Mutating an antibody Fv against a Paenibacillus VbhA family antitoxin

The starting design is an antibody Fv that sits against the helices of a VbhA family antitoxin from Paenibacillus.

Target sequence: MMGNHFEEMEKKRLEQNRKKQQDKETDAVRAVNNAKASLEIDGMKVSEETEAIMLKYAKGELTEQQVLELIKPKPGKTD

Starting design: VH: EVQLLESGGGLEQPGGSLRLSCVVSGFSITSVSMNWVRQAPGKGLEWVAIISKDGSKKYHADSVKGRFTISRDDSKNTLFLQMNNLRAEDTAVYYCTTTLRTVGKTAFNFWGQGTLVTVSS VL: DIVMTQSPLSLPVSPGEPASISCRSTQSLQIIIMNLLDWYLQKPGQSPQLLIYLASKRYSGVPDRFSGSGSGTYFTLKISRVEAEDFGVYYCVQTFNPQRTFGQGTKLEIK

A model of the two together, with the target as the first chain:
Amino acid sequence: MMGNHFEEMEKKRLEQNRKKQQDKETDAVRAVNNAKASLEIDGMKVSEETEAIMLKYAKGELTEQQVLELIKPKPGKTD
Amino acid sequence: EVQLLESGGGLEQPGGSLRLSCVVSGFSITSVSMNWVRQAPGKGLEWVAIISKDGSKKYHADSVKGRFTISRDDSKNTLFLQMNNLRAEDTAVYYCTTTLRTVGKTAFNFWGQGTLVTVSS
Amino acid sequence: DIVMTQSPLSLPVSPGEPASISCRSTQSLQIIIMNLLDWYLQKPGQSPQLLIYLASKRYSGVPDRFSGSGSGTYFTLKISRVEAEDFGVYYCVQTFNPQRTFGQGTKLEIK
Repeated sequence: MMGNHFEEMEKKRLEQNRKKQQDKETDAVRAVNNAKASLEIDGMKVSEETEAIMLKYAKGELTEQQVLELIKPKPGKTD
Repeated sequence: EVQLLESGGGLEQPGGSLRLSCVVSGFSITSVSMNWVRQAPGKGLEWVAIISKDGSKKYHADSVKGRFTISRDDSKNTLFLQMNNLRAEDTAVYYCTTTLRTVGKTAFNFWGQGTLVTVSS
Repeated sequence: DIVMTQSPLSLPVSPGEPASISCRSTQSLQIIIMNLLDWYLQKPGQSPQLLIYLASKRYSGVPDRFSGSGSGTYFTLKISRVEAEDFGVYYCVQTFNPQRTFGQGTKLEIK
């Protein structure tokens, strides 16, 4: 009885966490699409690489410091 | 000298139409995205519409979508707002304004003086 | 739509006093390191004028007593010493979406 009640509470918690993650990802895609459109209406181009970084950041997969490192100009690379 | 001059406001009945104009001098309207922003008497600012600097993209507030259309005539350096099926809640001063734009490192933003639209039966 | 909520809606101050106005958004306005939020002042009988862009950058000609700060969903405009020409209504606006939205305004008025 006690273990069955605990199991039901844990199942509900896991279901809420899954929905929260799906909502985050949907929100992140929508936010990046809107921000891209807003930046482009101001005359800025958003590359596919930049858009991918924006999406990872909006999903919480990158920290601000990680993003700064990814957008830094790369020294010494020439053709 | 930069100037944005709105005109075409006036008194109209619900269901009527008006066309607002914004004549721009001092810069080309193709160099920056342009907006209409309105302010009902005694109320705050409400964004209405934006047109991109190349004219290819237009966005409208949900409150006016399907009734108002932003446009421009590049040869006359003039921004327009076609306002159809007017409602009492459209009563406001209408401003034309730029988005924020950088020229090199210098940002600029300009507003017109506004034109009053009154919609009443 | 992104809803912008300002606080307070009315702020009585005397000249020489500091002032602080806040703006909250229903979603983050941050793209990478930029925060797509601007501040405007509308003085009595005038068109709005830009004060701060990208949350913290002062527009040309704006005195350094004005500063903007914040990120994500919470932003603050501060005036270190209010002067007579600072009275009017202050608005924040998000530029994160092509569909811009303003806050309700904060009336800075003489105490």

Residues are numbered sequentially along each chain, not by an antibody convention. Light-chain CDR1 lies on a hydrophobic patch formed by target Leu39, Met54, Val67, Leu68 and Ile71, while light-chain CDR3 follows the helix from target Ala31 to Ser38. The heavy chain surrounds target Ile41, and light-chain Arg100 forms a salt bridge with target Asp42. All structures and binding effects here, however plausible, are computed rather than measured.

The first trial mutates heavy-chain Leu100 to Trp and light-chain Pro98 to Gln, and the target is predicted to be engaged about as well as before. Trp packs against target Asp42 and Gly43, and heavy-chain Arg101 gains bonds to Asp42. Gln, however, gives up proline's close fit against target Asn34, Ala37 and Ser38. These effects may cancel, and the starting design remains the working design.

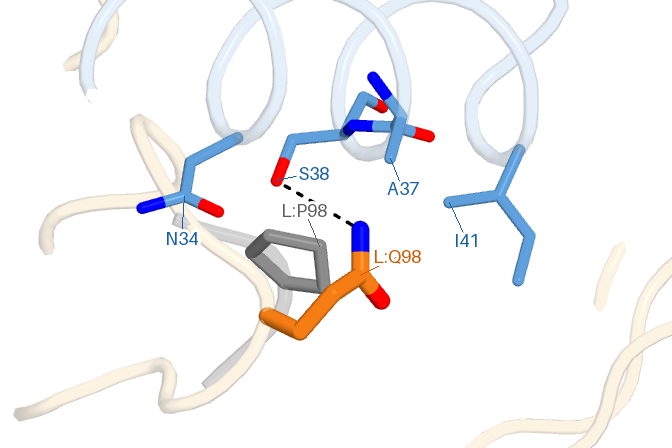
Light-chain Pro98 to Gln beside target Asn34, Ala37, Ser38 and Ile41, with the old side chain gray, the new orange and the target blue. Only one of the repeated predictions is pictured each time, with dashes for its possible hydrogen bonds; the description keeps to bonds found in a majority of the models.

Mutating light-chain Ile32 to Val brings no appreciable change in predicted binding. The shorter side chain keeps target Met54 and Val67 but loses Ile71, a contact that seems dispensable.

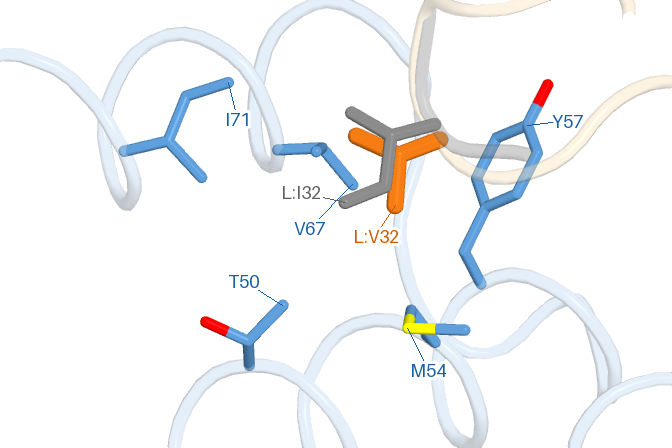
Light-chain Ile32 to Val near target Met54, Val67 and Ile71.

The heavy-chain Leu100 to Asp variant is predicted to bind more favorably and becomes the working design. Like Leu, Asp only grazes the target. Its CDR3 neighbors gain instead: heavy-chain Arg101 forms a backbone hydrogen bond and a salt bridge with target Asp42, and heavy-chain Val103 meets target Met44. The benefit probably comes through the loop's shape.

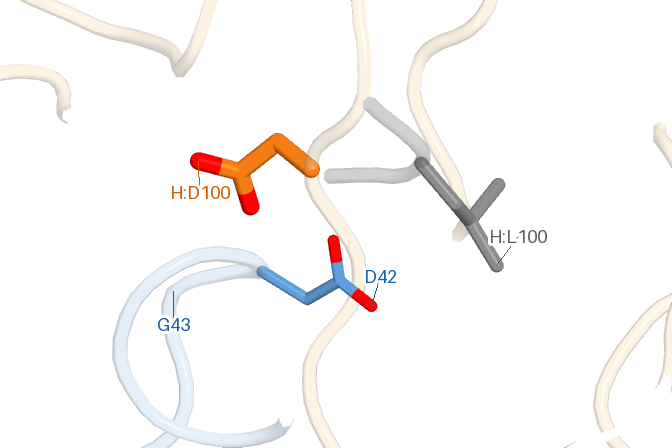
Heavy-chain Leu100 to Asp near target Asp42 and Gly43, with the old binder laid onto the new pose.

Mutating heavy-chain Arg101 to Ile and light-chain Ile32 to Thr is also expected to improve binding, and both are carried forward. Ile loses the salt bridge but keeps the backbone bond and packs against target Asp42 and Met44. Thr retains target Met54 and Val67 and adds Ile53 and Tyr57, which light-chain Gln30 now also touches. Neither mutation can be credited alone.

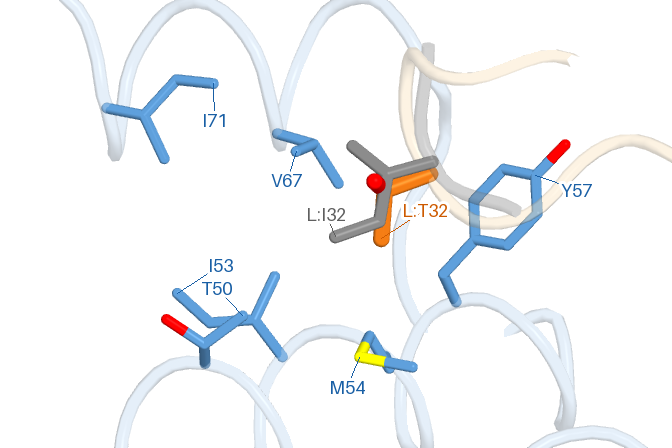
Light-chain Ile32 to Thr among target Ile53, Met54, Tyr57 and Val67.

Light-chain Ile31 to Arg with Thr32 to Ser is predicted to leave the binder far less able to bind. No reliable pose emerges, so any explanation is tentative. Arg would bring a long, charged side chain to where Ile rests on target Ala35 and Met54, and Ser lacks threonine's methyl group for packing.

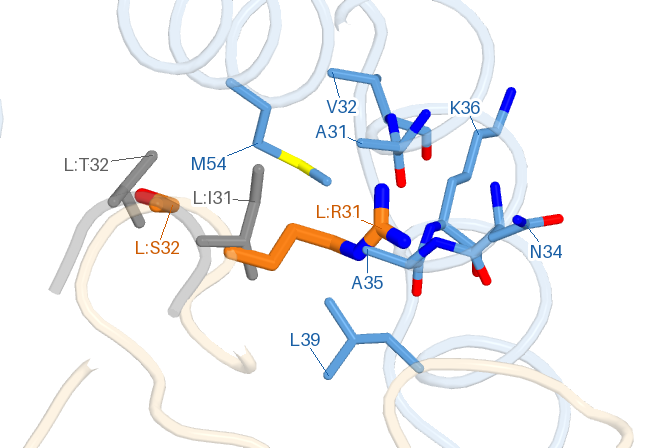
Light-chain Ile31 to Arg and Thr32 to Ser, laid onto the earlier pose near target Ala35, Leu39 and Met54.

The next trial mutates heavy-chain Ile101 to Arg and Phe108 to Lys, giving a predicted affinity gain and a new working design. The restored Arg makes the same contacts with target Asp42 and Met44 as Ile, and position 108 has no lasting target contact with either side chain. Heavy-chain Thr99 now packs against Asp42, but some packing on target Gly43 and Met44 disappears elsewhere. The contacts do not explain the gain.

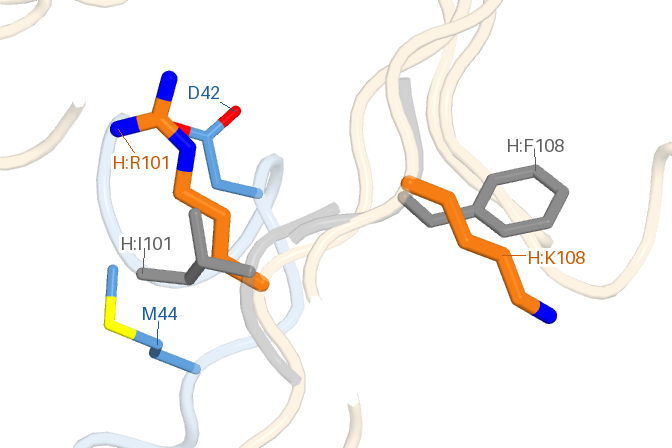
Heavy-chain Ile101 to Arg and Phe108 to Lys, with target Asp42 and Met44.

With light-chain Arg100 mutated to Tyr, the modelled target is engaged far worse. Arg hydrogen-bonds to target Ser38 and pairs with Asp42, whereas uncharged Tyr merely brushes them. Heavy-chain Arg101 gains a salt bridge to Asp42 but loses its backbone bond, which suggests that the light-chain arginine anchors this region.

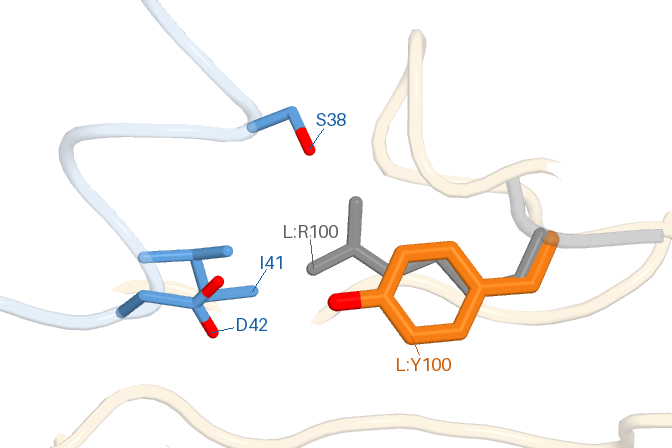
Light-chain Arg100 to Tyr facing target Ser38, Ile41 and Asp42.

Heavy-chain Val32 to Ala with Thr106 to Pro is computed to make little difference. Neither position holds a lasting target contact before or after, and the working design stands.

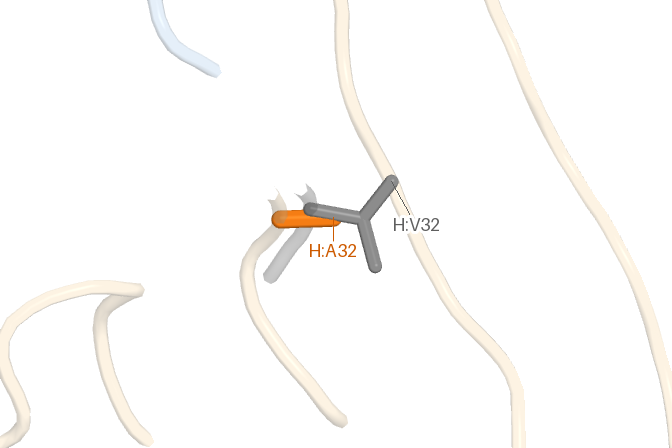
Heavy-chain Val32 to Ala, with no target residue close enough to draw.

The light-chain Met34 to Leu variant is predicted to bind about as favorably as the working design and is not retained. Both side chains rest on target Leu39, which apparently accepts either hydrophobic partner.

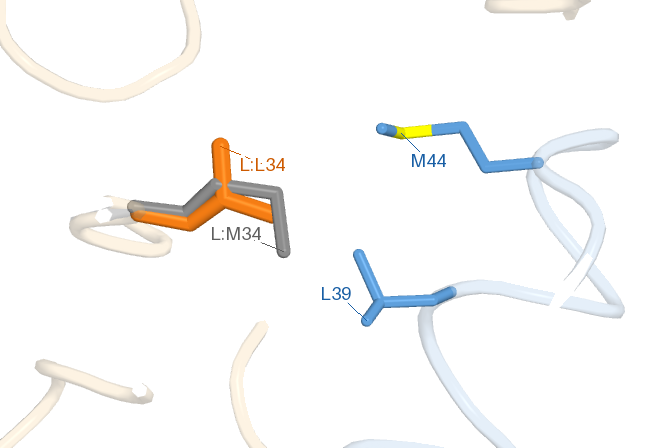
Light-chain Met34 to Leu beside target Leu39 and Met44.

The variant with light-chain Thr32 to Val and Pro98 to Val is expected to bind worse. Val32 resembles Thr in shape but lacks its hydroxyl and loses target Ile53, while light-chain Gln30 loses its hydrogen bond to target Tyr57. Val98 no longer reaches target Asn34.

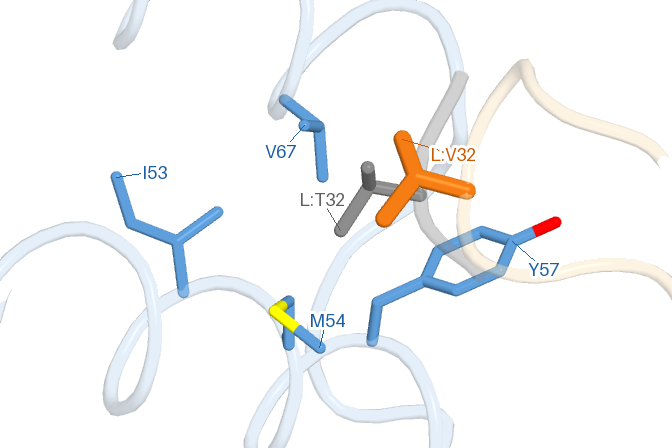
Light-chain Thr32 to Val among target Ile53, Met54, Tyr57 and Val67.

Light-chain Pro98 to Val alone is predicted to leave binding about the same and is not adopted. Target Asn34 is lost again, but Ala37 and Ser38 stay covered. The previous decline therefore probably stems from Val32, alone or in combination.

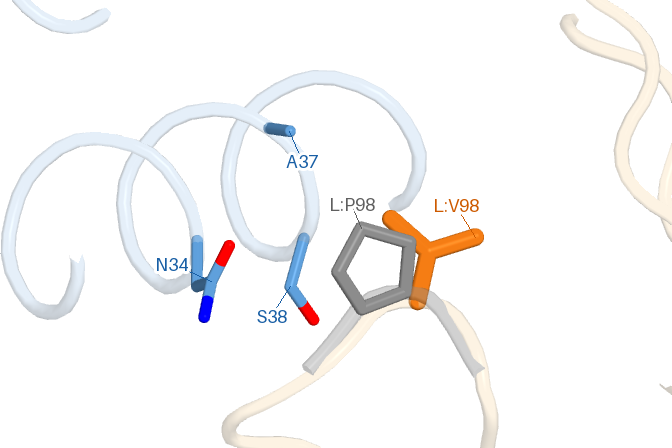
Light-chain Pro98 to Val against target Asn34, Ala37 and Ser38.

Heavy-chain Lys53 to Arg appears neutral for predicted affinity and is set aside. Lys only grazes target Gly43, whereas Arg hydrogen-bonds to the backbone of target Asp42. Forming such a bond means displacing water, which may cancel its benefit.

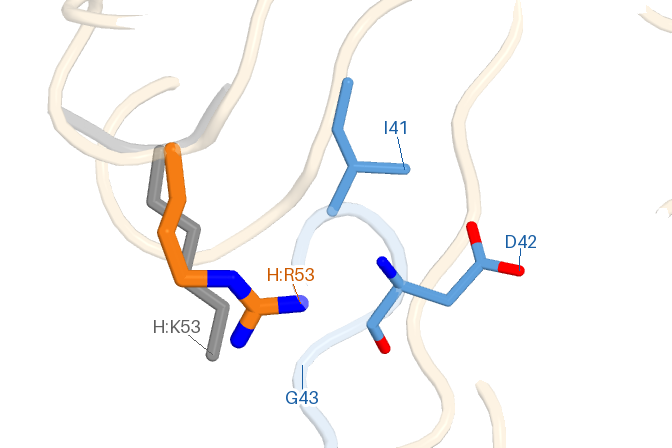
Heavy-chain Lys53 to Arg near target Ile41, Asp42 and Gly43.

With heavy-chain Lys57 mutated to Leu and light-chain Thr32 to Trp, predicted binding is far weaker. Leu packs against target Ile41, which Lys hardly touched, although heavy-chain Ser33 loses its packing there. Trp keeps target Met54 but trades Ile53, Tyr57 and Val67 for Thr50 and Ile71. Its ring may be too bulky for threonine's niche, though the two mutations are not separated.

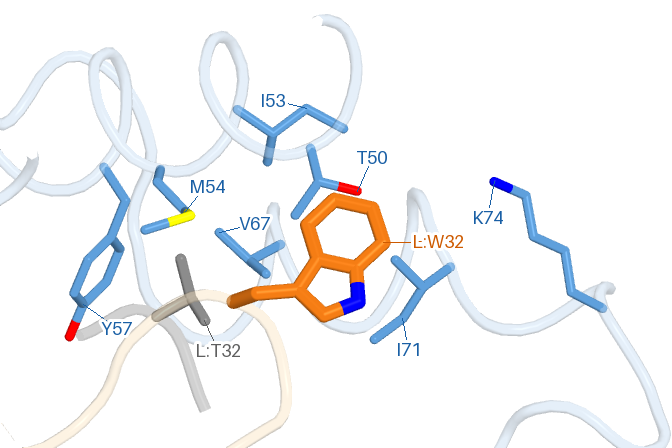
Light-chain Thr32 to Trp near target Thr50, Met54, Tyr57 and Ile71.

Heavy-chain Ser33 to Leu with Tyr59 to Asp causes a large predicted regression and yields no trustworthy pose. Both original residues enclose target Ile41, and Ser also hydrogen-bonds to its backbone. Leu cannot make that side-chain bond, and Asp would set a charge beside a hydrophobic residue, so either could be responsible.

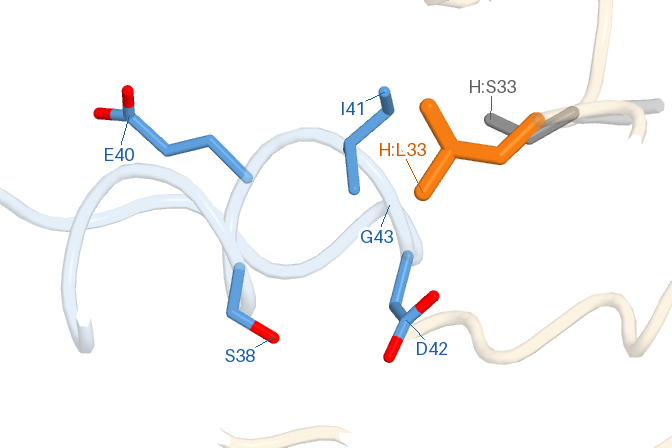
Heavy-chain Ser33 to Leu, laid onto the earlier pose near target Ile41 and Asp42.

The light-chain Asn97 to Gln variant is computed to bind about as favorably, leaving the working design unchanged. The longer amide still packs against target Asn34 but no longer hydrogen-bonds to it. A new backbone bond between light-chain Phe96 and target Ala35 may compensate.

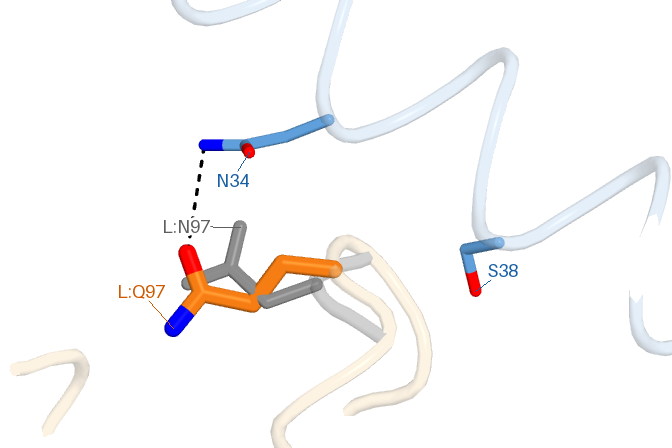
Light-chain Asn97 to Gln beside target Asn34 and Ser38.

The variant with light-chain Ile31 to Gly and Thr32 to Asn is predicted to bind far worse. Gly has no side chain to cover target Ala35 and Met54, and Asn packs only against target Thr50. Light-chain Gln30 also loses its hydrogen bonds to target Tyr57 and Glu64, so this part of CDR1 seems to have slipped from its site.

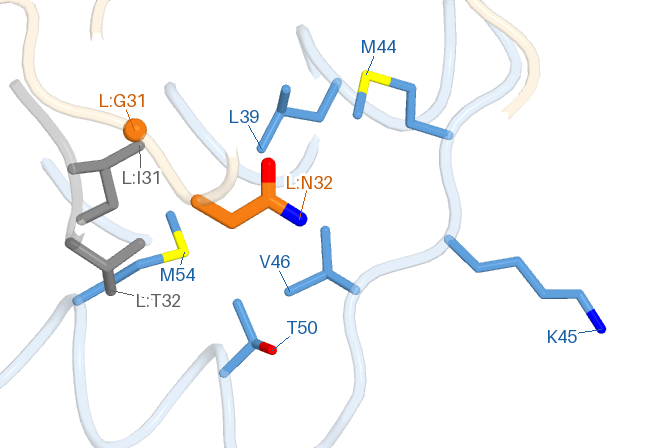
Light-chain Ile31 to Gly and Thr32 to Asn near target Leu39, Thr50 and Met54, with the old binder laid onto the new pose.

Light-chain Phe96 to Ile is expected to leave the binder less able to bind. The ring lies on target Ala31 and Ala35, whereas Ile scarcely reaches the helix. Small alanines plausibly leave a flat surface that a broad ring covers better.

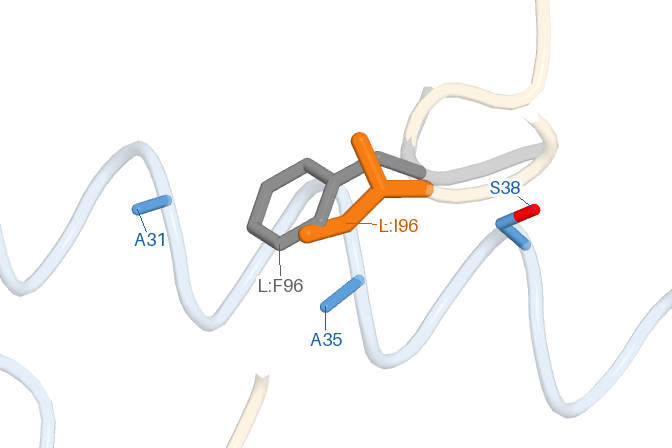
Light-chain Phe96 to Ile near target Ala31, Ala35 and Ser38.

Heavy-chain Asp100 to Val brings a predicted affinity loss. Both residues only skim the target, but with Val, heavy-chain Arg101 loses its backbone bond and packing with target Asp42. That bond is present with Asp or Trp at position 100 and absent with Leu or Val, again suggesting an effect on loop shape.

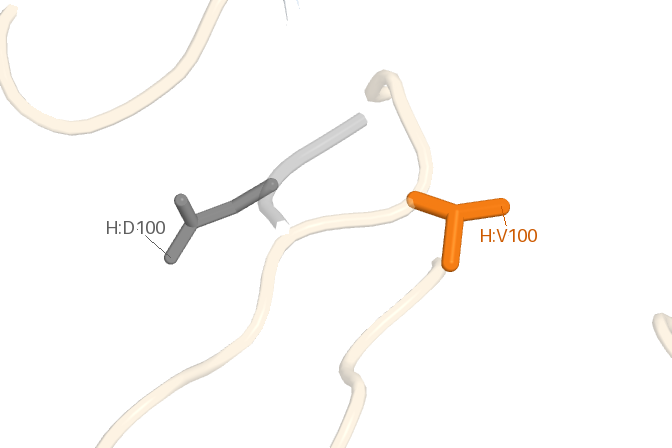
Heavy-chain Asp100 to Val, with the old binder laid onto the new pose and no target residue close enough to draw.

The best design overall carries heavy-chain Leu100 to Asp, heavy-chain Phe108 to Lys and light-chain Ile32 to Thr. It is predicted to bind far better than the starting design, although its modelled interface is only moderately certain.

Final design: VH: EVQLLESGGGLEQPGGSLRLSCVVSGFSITSVSMNWVRQAPGKGLEWVAIISKDGSKKYHADSVKGRFTISRDDSKNTLFLQMNNLRAEDTAVYYCTTTDRTVGKTAKNFWGQGTLVTVSS VL: DIVMTQSPLSLPVSPGEPASISCRSTQSLQITIMNLLDWYLQKPGQSPQLLIYLASKRYSGVPDRFSGSGSGTYFTLKISRVEAEDFGVYYCVQTFNPQRTFGQGTKLEIK

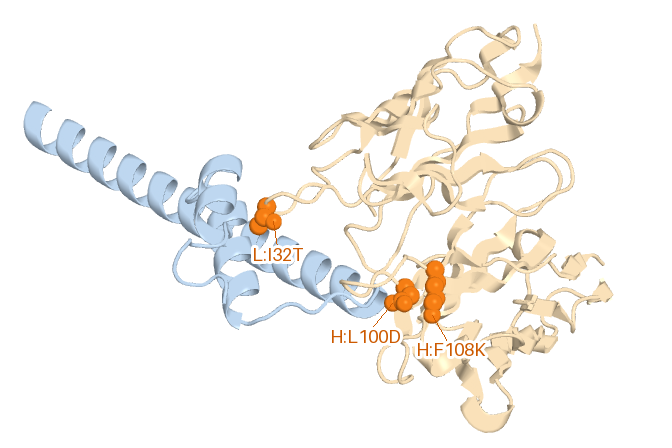
The final complex, with the target pale blue, the binder pale orange and the side chains that differ from the start as orange spheres.

Against this target, the predictions favor hydrophobic cover of the helices joined to a polar grip on target Ser38 and Asp42. Light-chain Arg100 supplies that grip, while heavy-chain Asp100 seems to position the backbone of heavy-chain residue 101 against Asp42. Target Ile41 appears to suit the small hydroxyl of heavy-chain Ser33 and the ring of heavy-chain Tyr59. On the light chain, the favored residues are hydrophobic Ile31 on target Ala35 and Met54, compact Thr32 near target Ile53 and Tyr57, and aromatic Phe96 over the alanines. Light-chain positions 34, 97 and 98 tolerate modest changes. The predictions argue against removing the light-chain Arg100 charge, replacing Phe96 or heavy-chain Asp100 with a branched aliphatic residue and, less certainly because the mutations came in pairs, putting charge or glycine at light-chain position 31 or bulk at 32.